Target, a Ref family protein from Endozoicomonas (possibly one domain of it): MKRQQYKNLAASIGCLACEKMNMPGTPAQLHHPRAGQGMAQRASDYDVIPLCREHHQGSVLSVHMTPVEFKFLFGTEQQLSDETRQRVADLKQQSIGGSYD
Starting binder, a nanobody: EVQLVESGGGLVQPGGSLRLSCAASGRTFSANLAGWYRQAPGKGRELVAGIITGTQTKGYADSVKGRFTISRDNAKNTLYLQMNSLRPEDTAVYYCAFFKLRGSSHTQKITAYWGQGTLVTVSS

The predicted pose of the binder on its target:
Amino acid sequence: MKRQQYKNLAASIGCLACEKMNMPGTPAQLHHPRAGQGMAQRASDYDVIPLCREHHQGSVLSVHMTPVEFKFLFGTEQQLSDETRQRVADLKQQSIGGSYD
Amino acid sequence: EVQLVESGGGLVQPGGSLRLSCAASGRTFSANLAGWYRQAPGKGRELVAGIITGTQTKGYADSVKGRFTISRDNAKNTLYLQMNSLRPEDTAVYYCAFFKLRGSSHTQKITAYWGQGTLVTVSS
């Protein structure tokens, strides 16, 4: 899967934190986990986590401003990145559903 | 208007147990996430335990894992913290907090509601 296609599908999931708070479909930004920086920055596009502005950069329960609370309640960046990859894989499977019959 | 009322704090010896309660009152209150925070003398506030209402997913600070249990009774709109095997370093004012997502589908905002605090003292 190409990097831009992956990012488009990841964004379409909506904010994972809002979803865990029982509010699915909140428009999301793509958060790049710190572990994927540098040379892995292009590979880190497969590590992005879809988060709304509030959970991405807000003052409460956000990955940037309150990372300990965020990890505590929503999971580690690795766990959320893994969850995102699975969700993207599922979405791709759905989008080519005609090939399964 | 939402009011959070904590109870169950007090003086207890090391190794003892306490159960904190936090009752949410007011008109039509529903929170997406709730938690217990604590603030020891001269220290910052820290999250101790949290629960996401929809999934009932629970999280704990490493310092309390295995000793504290958070739970919520949705029918009573009450949050609990069972504290076992208490240690002197657990001495703090404990606050409950409820968090609600508010706003439109394109601009979400987290509103936090806090209780008044209840003192837990663990001392011989």
């Amino acid at each position: 899967m190409k990097r831009q296609q992956y990012k488009n599908l990841a964004a379409s999931i909506g904010c994972l934190a809002c979803e865990k708070m029982n509010m699915p479909g909140t428009p999301a930004q793509l958060h790049h986990p710190r572990a994927g920086q540098g040379m892995a920055q292009r590979a880190s596009d497969y590590d992005v986590i879809p988060l709304c502005r509030e959970h991405h950069q807000g003052s409460v329960l956000s990955v940037h401003m309150t990372p300990v609370e965020f990890k505590f309640l929503f999971g580690t960046e690795q766990q959320l990145s893994d969850e995102t990859r699975q969700r993207v894989a599922d979405l791709k499977q759905q989008s080519i559903g005609g090939s399964y019959d | 208007e939402v009011q959070l009322v904590e109870s169950g704090g007090g003086l207890v010896q090391p190794g003892g147990s306490l159960r904190l309660s936090c009752a949410a009152s007011g008109r039509t209150f529903s929170a997406n996430l709730a938690g217990w925070y604590r603030q020891a003398p001269g220290k910052g506030r820290e999250l101790v335990a949290g629960i996401i209402t929809g999934t009932q997913t629970k999280g704990y600070a490493d310092s309390v894992k295995g000793r504290f249990t958070i739970s919520r009774d949705n029918a009573k709109n009450t949050l609990y913290l069972q504290m076992n095997s208490l240690r002197p370093e657990d001495t703090a004012v404990y606050y409950c907090a409820f968090f609600k997502l508010r706003g439109s589908s394109h601009t979400q905002k987290i509103t936090a509601y806090w209780g008044q605090g209840t003192l837990v003292t663990v001392s011989s």

The site on the target was a greasy patch with polar edges. Helix residues Cys18, Lys20, Met21, Glu54, His55, Glu69, Phe72, Leu73 and Phe74 sat beside loops holding Asn22 to Pro27, Cys52, Val60 and Leu61. In the starting binder, Leu33 (CDR1) and Ile52 (CDR2) covered Leu73 and Phe74, Leu101 (CDR3) covered Cys18, Met21 and Met23, and Phe99 (CDR3) covered Val60 and Leu61. Numbering runs straight along each chain, not by an antibody scheme. Structures were model-generated and binding effects predicted by scoring them; nothing was measured. "The template" means the best design so far.

### Variant 1: N32L and L33F

On the matter of N32L plus L33F, predicted binding suffered, so the template stayed as it was. In CDR1, the template's Asn32 hydrogen-bonded to the backbone of target Met21 and lay against that residue, while Leu33 touched Met21, Leu73 and Phe74. The variant's own contacts couldn't be modelled reliably. Losing asparagine's polar group may have hurt, since leucine can't replace that hydrogen bond.

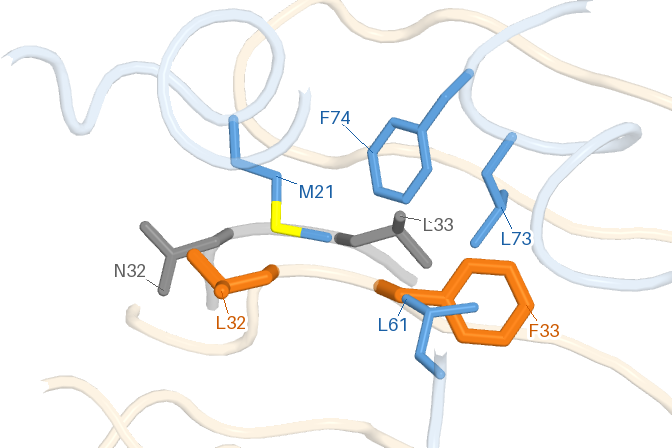
N32L and L33F near target Met21, Leu61, Leu73 and Phe74, with the old side chains in gray, the new ones in orange and the target's residues in blue. In every panel, a dashed line is a polar contact in that particular model; the description keeps to bonds found in a majority of the models.

### Variant 2: L33Y, L101V, T107Y and K109N

One would expect this four-swap variant to bind the target more weakly than the template, which was kept. Leu33 and the CDR3 residue Leu101 both had greasy contacts to lose. Thr107 had no steady partner, and Lys109 only grazed target Glu54. The model gave no dependable placement for the new side chains. One possible cost was K109N, which removed a positive charge near an acidic residue.

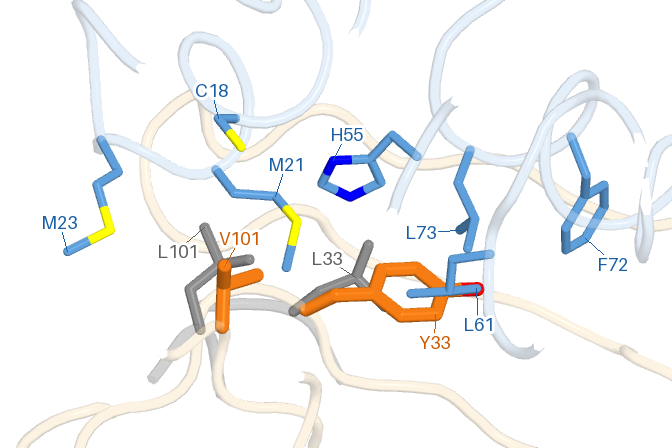
L33Y and L101V, with the variant laid onto the earlier design's pose, near target Met21, Met23, Leu61 and Leu73.

### Variant 3: L101V and S105D

My guess is that L101V with S105D weakened binding; that was the prediction, and neither swap was carried forward. Leu101 had been resting on target Cys18, Met21 and Met23, while Ser105, also in CDR3, made slight contact with Pro27. Where the new side chains ended up was unclear. Valine is shorter than leucine, so it may have covered less of that greasy surface.

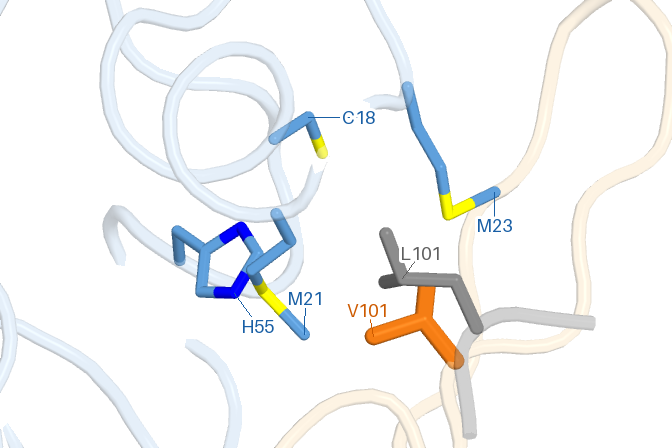
L101V near target Cys18, Met21, Met23 and His55.

### Variant 4: N32S and G50D

Against the template, the N32S and G50D variant lost on predicted affinity, and the template held. Asn32 supplied the hydrogen bond to Met21's backbone. Gly50, in CDR2, sat close to target Phe72 and Leu73 with only slight contact. The new contacts couldn't be read with confidence. Aspartate's negative charge looks like a poor match for that greasy pair, which may be part of the story.

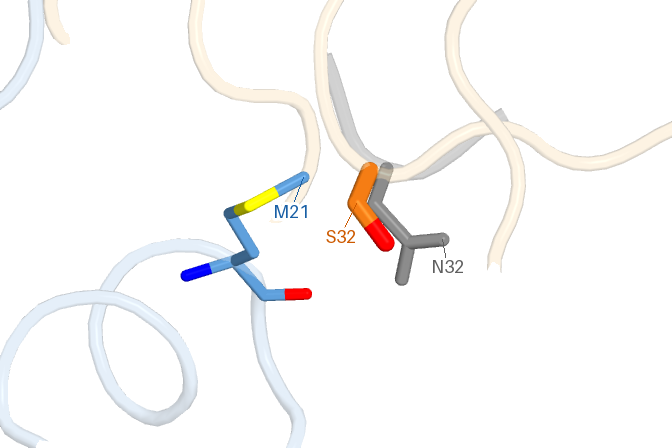
N32S, with the variant laid onto the earlier design's pose, near target Met21.

### Variant 5: N32T and L101A

On the matter of N32T with L101A, predicted binding suffered, and the template was unchanged. Both swaps hit residues that touched target Met21: Asn32 from CDR1, and Leu101 from CDR3, which also covered Cys18 and Met23. The modelled pose was too uncertain to say what replaced those contacts. Alanine is probably too small to cover what leucine did, though N32T could share the blame.

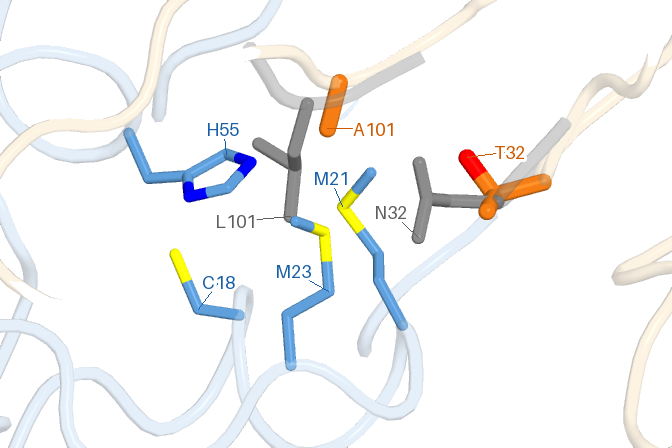
N32T and L101A near target Cys18, Met21, Met23 and His55.

### Variant 6: G50E, I52V, G59Y and F99E

One would expect this variant to bind the target more weakly than the template, which stayed in place. Three swaps fell in CDR2: Gly50 and Gly59 touched the target lightly around Phe72, while Ile52 lay on Lys20, Leu73 and Phe74. The fourth replaced Phe99, the CDR3 ring against Val60 and Leu61. The new contacts were unresolved, but a charged glutamate facing those two greasy residues is a plausible problem.

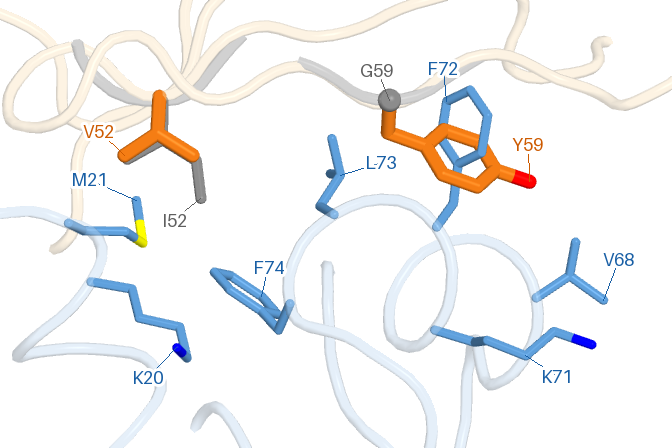
I52V and G59Y, with the variant laid onto the earlier design's pose, near target Lys20, Phe72, Leu73 and Phe74.

### Variant 7: L33E, T55S, F99Y and S105T

My guess is that this set left binding unchanged, as predicted; with no gain, the template stayed. Leu33 and Phe99 were the substantial contacts here, on Met21/Leu73/Phe74 and Val60/Leu61 respectively. Thr55 and Ser105 only brushed Lys20 and Pro27. Tyrosine keeps an aromatic ring at 99, which may be why that swap was tolerated. The uncertain pose doesn't explain how a glutamate at 33 got by.

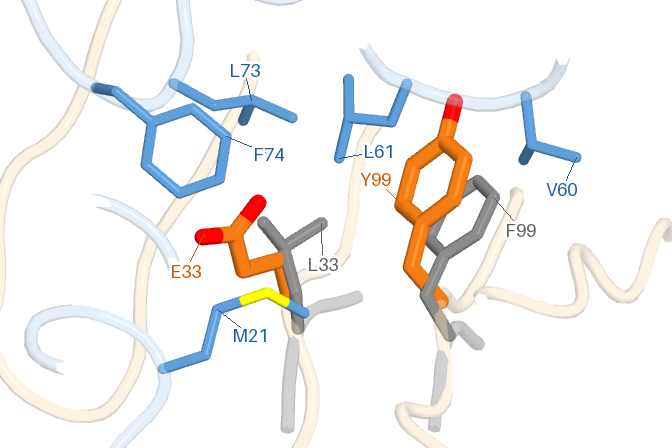
L33E and F99Y near target Met21, Val60, Leu61, Leu73 and Phe74.

### Variant 8: I51L and L101Q

Against the template, the I51L and L101Q variant tied on predicted affinity, so nothing was carried forward. Ile51, in CDR2, made only slight contact with target Leu73. Leu101 was the bigger contact, covering Cys18, Met21 and Met23. The replacements couldn't be placed confidently. Glutamine is polar but about as long as leucine, so it may have kept some of the coverage.

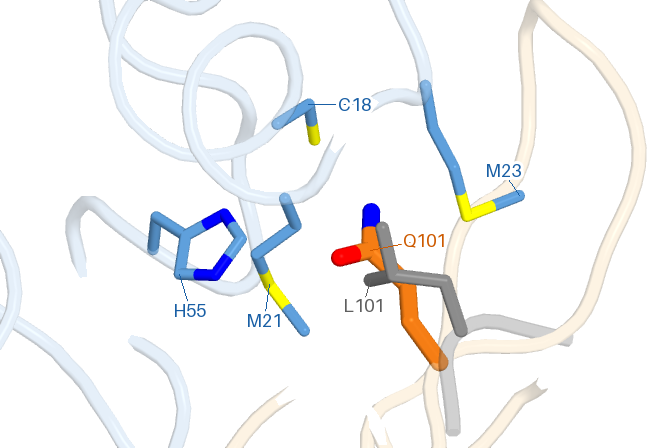
L101Q near target Cys18, Met21, Met23 and His55.

### Variant 9: I52V and G103R

On the matter of I52V with G103R, predicted binding improved by a large margin, and both swaps joined the template. Val52 touched Lys20 and Leu73 only lightly, less than Ile52 had. Gly103, in CDR3, had no steady partner, but Arg103 hydrogen-bonded to Thr26 and to the backbone of Met23 and Pro24, and lay against Met23 and Thr26. Ile110's backbone also gained a hydrogen bond to Glu54. A long, polar arginine seems well suited to that loop, though the swaps weren't tested apart.

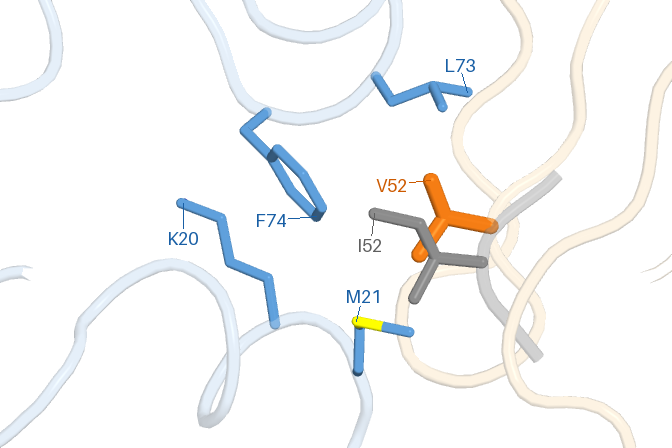
I52V near target Lys20, Met21, Leu73 and Phe74.

### Variant 10: T57H and Q108V

One would expect the T57H and Q108V variant to bind the target more tightly than the previous template, and it became the new one. In CDR2, Thr57 had no steady contact; His57 hydrogen-bonded to the backbone of Phe72 and lay on Leu73. In CDR3, Gln108 had covered Thr26 and Cys52, while Val108 covered Thr26 and Cys18. Ile110's backbone bond to Glu54 was lost. Histidine offers both a ring and polar groups, which probably suited its mixed surroundings.

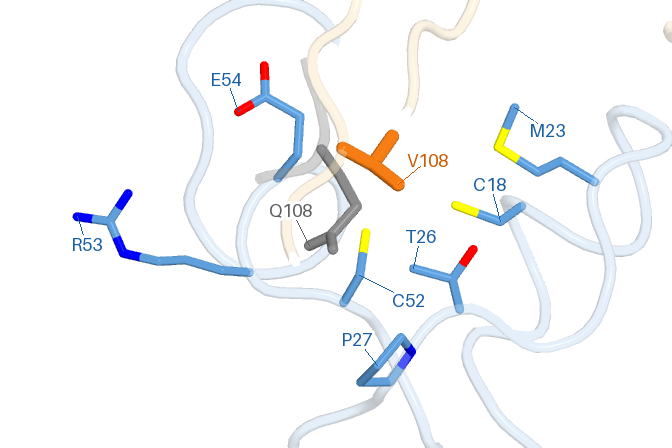
Q108V near target Cys18, Thr26, Cys52 and Glu54.

### Variant 11: T55I and L101F

My guess is that T55I with L101F weakened binding badly; the predicted drop was large, and the template stayed. Ile55 still sat on Lys20, as Thr55 had. Phe101 kept Met21 and Met23 but traded Cys18 for His55. Nearby, Leu33 lost Phe74, Leu47 lost Leu73 and Val52 lost Lys20. The bulkier ring may have disturbed its neighbors, but T55I can't be cleared.

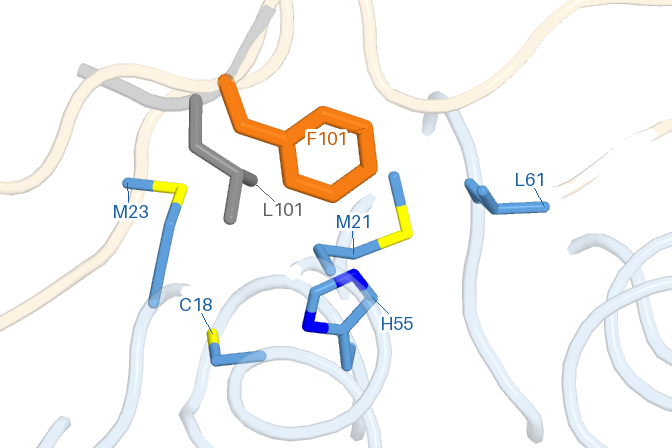
L101F near target Cys18, Met21, Met23, His55 and Leu61.

### Variant 12: L33A and L101F

Against the template, the L33A and L101F variant lost heavily on predicted affinity, and neither swap was kept. Ala33 held on to Leu73 but let go of Met21 and Phe74. Phe101 touched Met21, Met23, His55 and Leu61, without Cys18. Gly54's backbone-to-backbone hydrogen bond with Lys20 also disappeared, along with contacts from Leu47 and Val52. Alanine was probably too small to fill leucine's place.

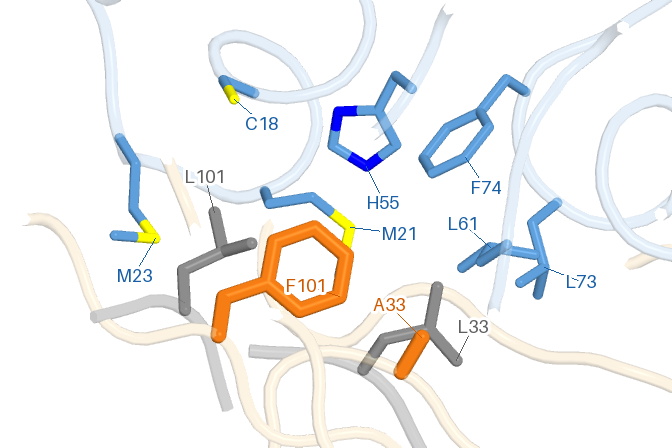
L33A and L101F near target Met21, Met23, His55, Leu61, Leu73 and Phe74.

### Variant 13: G54Y, G59Y, R103W and I110L

On the matter of these four swaps, predicted binding was unaffected, and the template remained. Tyr54 reached Asn22 but gave up Gly54's backbone bond with Lys20. Tyr59 gained Phe72 and Leu73, plus a hydrogen bond to Leu73's backbone. Trp103 covered Met23, Thr26 and Pro27 but lost arginine's hydrogen bonds. Leu110 kept Glu54, His55 and Val60 and added Leu61. Tryptophan's greasy surface may have partly offset the lost polar contacts.

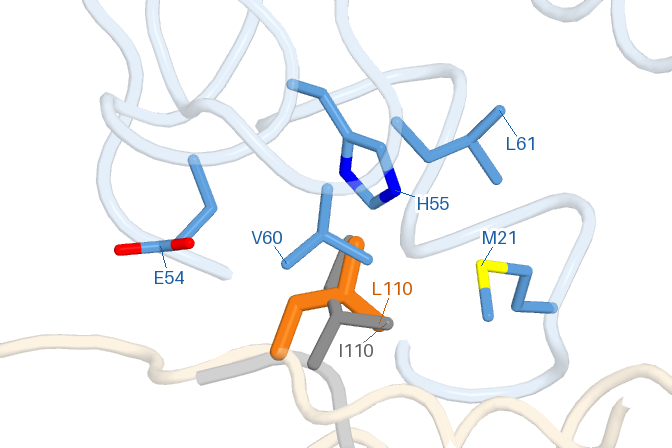
I110L near target Met21, Glu54, His55, Val60 and Leu61.

### Variant 14: H57N and L101Y

One would expect the H57N and L101Y variant to bind the target just as tightly as the template, which was retained. Asn57 had no steady contact, so His57's bond to Phe72's backbone and its hold on Leu73 were gone. Tyr101 hydrogen-bonded to His55 and touched Met21 and Met23, but left Cys18. Asn32's bond to Met21's backbone was also lost. Tyrosine's polar hydroxyl may have compensated for some of this.

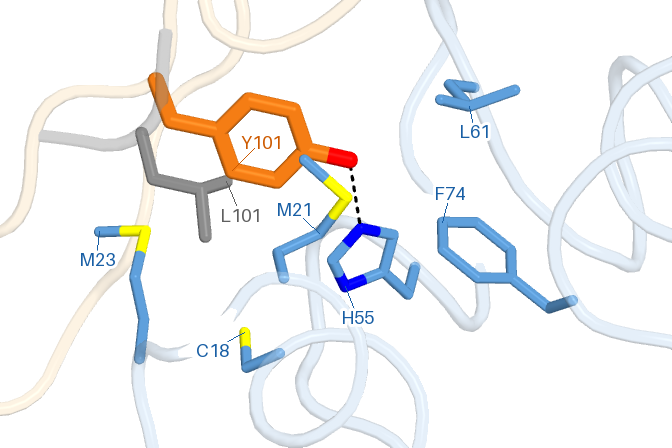
L101Y near target Cys18, Met21, Met23, His55 and Leu61.

### Variant 15: N32D and V52L

My guess is that N32D with V52L weakened binding a lot, in line with the prediction; the template kept Asn32 and Val52. Asp32 only grazed Met21 and lost the hydrogen bond to its backbone. Leu52, though larger than valine, made just light contact with Lys20, Met21, Leu73 and Phe74. Thr55 also came off Lys20. Aspartate's charge is costlier to bury than a neutral amide, which may have contributed.

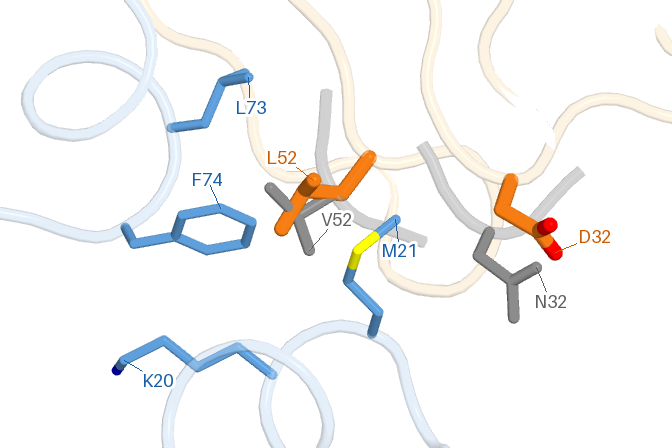
N32D and V52L near target Lys20, Met21, Leu73 and Phe74.

### Variant 16: G50A, T55I, H57Y and I110N

Against the template, this four-swap variant lost on predicted affinity and was dropped. Ala50 touched Phe72 and Leu73, and Ile55 moved to Met21. Tyr57 covered Lys20, Met21, Leu73 and Phe74 and hydrogen-bonded to Leu73's backbone. Asn110 left Glu54, His55 and Val60 for target Ser59. The whole binder sat differently, so the contacts don't compare one for one, and they don't explain the loss.

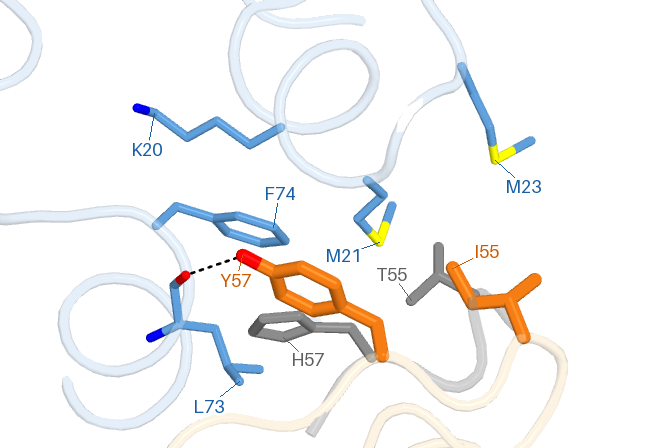
T55I and H57Y, with the old binder laid onto the new pose, near target Lys20, Met21, Leu73 and Phe74.

### Variant 17: R103H and K109N

On the matter of R103H with K109N, predicted binding suffered severely, and the template stayed. Arg103 had been hydrogen-bonding to Thr26 and to Pro24's backbone while lying on Met23. Lys109 made slight contact with Glu54. The replacements couldn't be placed reliably. Histidine is shorter than arginine and may not have reached the same partners, although K109N also removed a positive charge near Glu54.

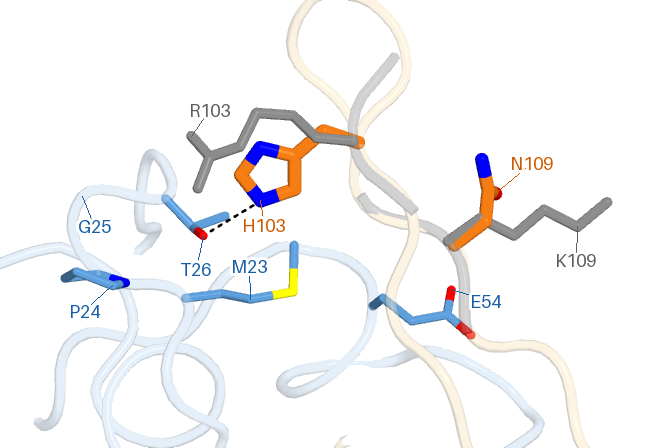
R103H and K109N near target Met23, Pro24, Thr26 and Glu54.

### Variant 18: L33E, G54F, T55I and G59E

One would expect this variant to bind the target more weakly than the template, which was left alone. Glu33 touched the same Met21, Leu73 and Phe74 as Leu33. Phe54 lay on Lys20 and Asn22 but lost glycine's backbone bond with Lys20. Ile55 stayed on Lys20, and Glu59 met Phe72. Val52 lost Lys20 and Met21. Setting charged glutamates against greasy residues probably didn't help.

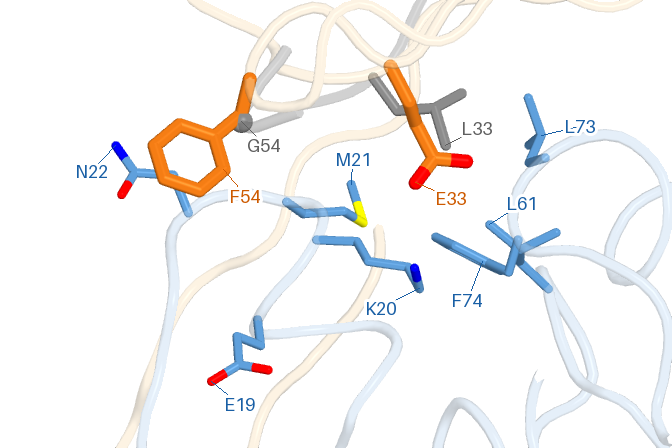
L33E and G54F near target Lys20, Met21, Asn22, Leu73 and Phe74.

### Variant 19: L33V, L101F, H106G and I110G

My guess is that this combination strengthened binding; it was predicted better than the template, and all four swaps were adopted. Val33 kept only Leu73. Phe101 covered Met21, Glu54, His55, Val60 and Leu61, taking over the residues Ile110 had touched. Gly110 instead made a backbone hydrogen bond to Glu54, and Gly106 brushed Thr26 and Pro27. Asn32 lost its bond to Met21's backbone. Removing Ile110's side chain may have made room for the ring, but the swaps weren't separated.

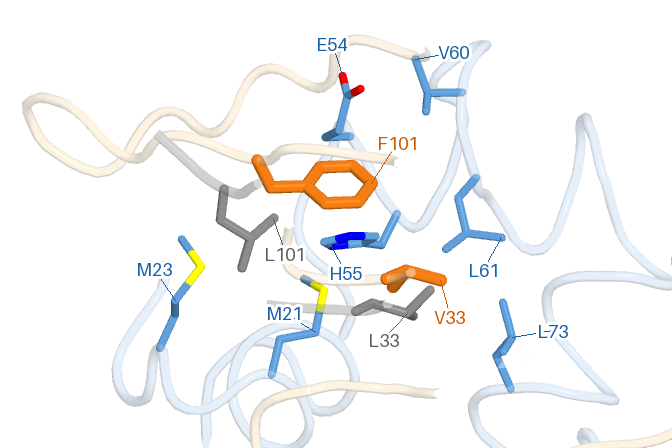
L33V and L101F near target Met21, Glu54, His55, Val60, Leu61 and Leu73.

### Where it ended up

This last template was the best design overall, predicted to bind far better than the start, with a confidently modelled interface. It carried L33V, I52V, T57H, L101F, G103R, H106G, Q108V and I110G: EVQLVESGGGLVQPGGSLRLSCAASGRTFSANVAGWYRQAPGKGRELVAGIVTGTQHKGYADSVKGRFTISRDNAKNTLYLQMNSLRPEDTAVYYCAFFKFRRSSGTVKGTAYWGQGTLVTVSS

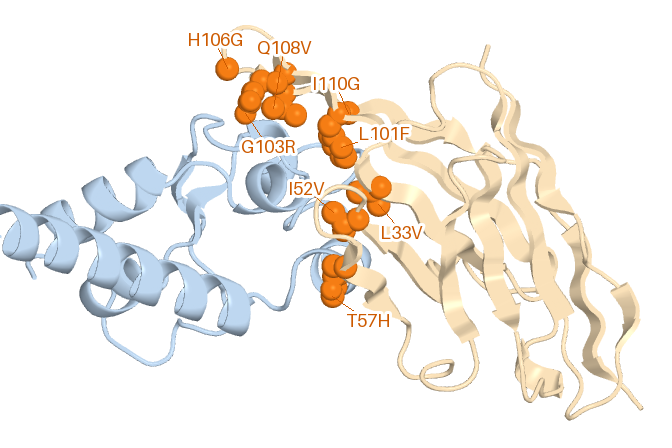
The whole final complex, with the target in pale blue, the binder in pale orange and the side chains that differ from the start as orange spheres.

### What this target wants from a binder

The predictions favor a long, polar side chain at 103, where arginine can hydrogen-bond along the Met23 to Thr26 loop. Histidine there, alongside K109N, went with a large loss; tryptophan, among other swaps, came out even.

At 101, they favor good coverage of Met21 and its neighbors. Valine and alanine appeared only in weaker variants. Phenylalanine depended on context: it failed beside T55I or L33A, and did well with L33V, H106G and I110G together. Keep an aromatic at 99, against Val60 and Leu61; the one glutamate tried there came with a loss.

In CDR2, histidine at 57 and valine at 52 look like sensible choices, though each arrived with a partner swap. Small, greasy valine at 108 suits the area around Cys18, Thr26 and Cys52.

Asn32 is worth keeping, since every replacement sat in a weaker variant, even though the final design no longer used its hydrogen bond. Position 33 favors a modest greasy residue: valine served in the final set, alanine came with a large loss, and glutamate gave mixed results.

Finally, be wary of acids at 50, of isoleucine at 55 and of losing Lys109. Each showed up only in losing combinations, so treat those as cautions, not proven causes.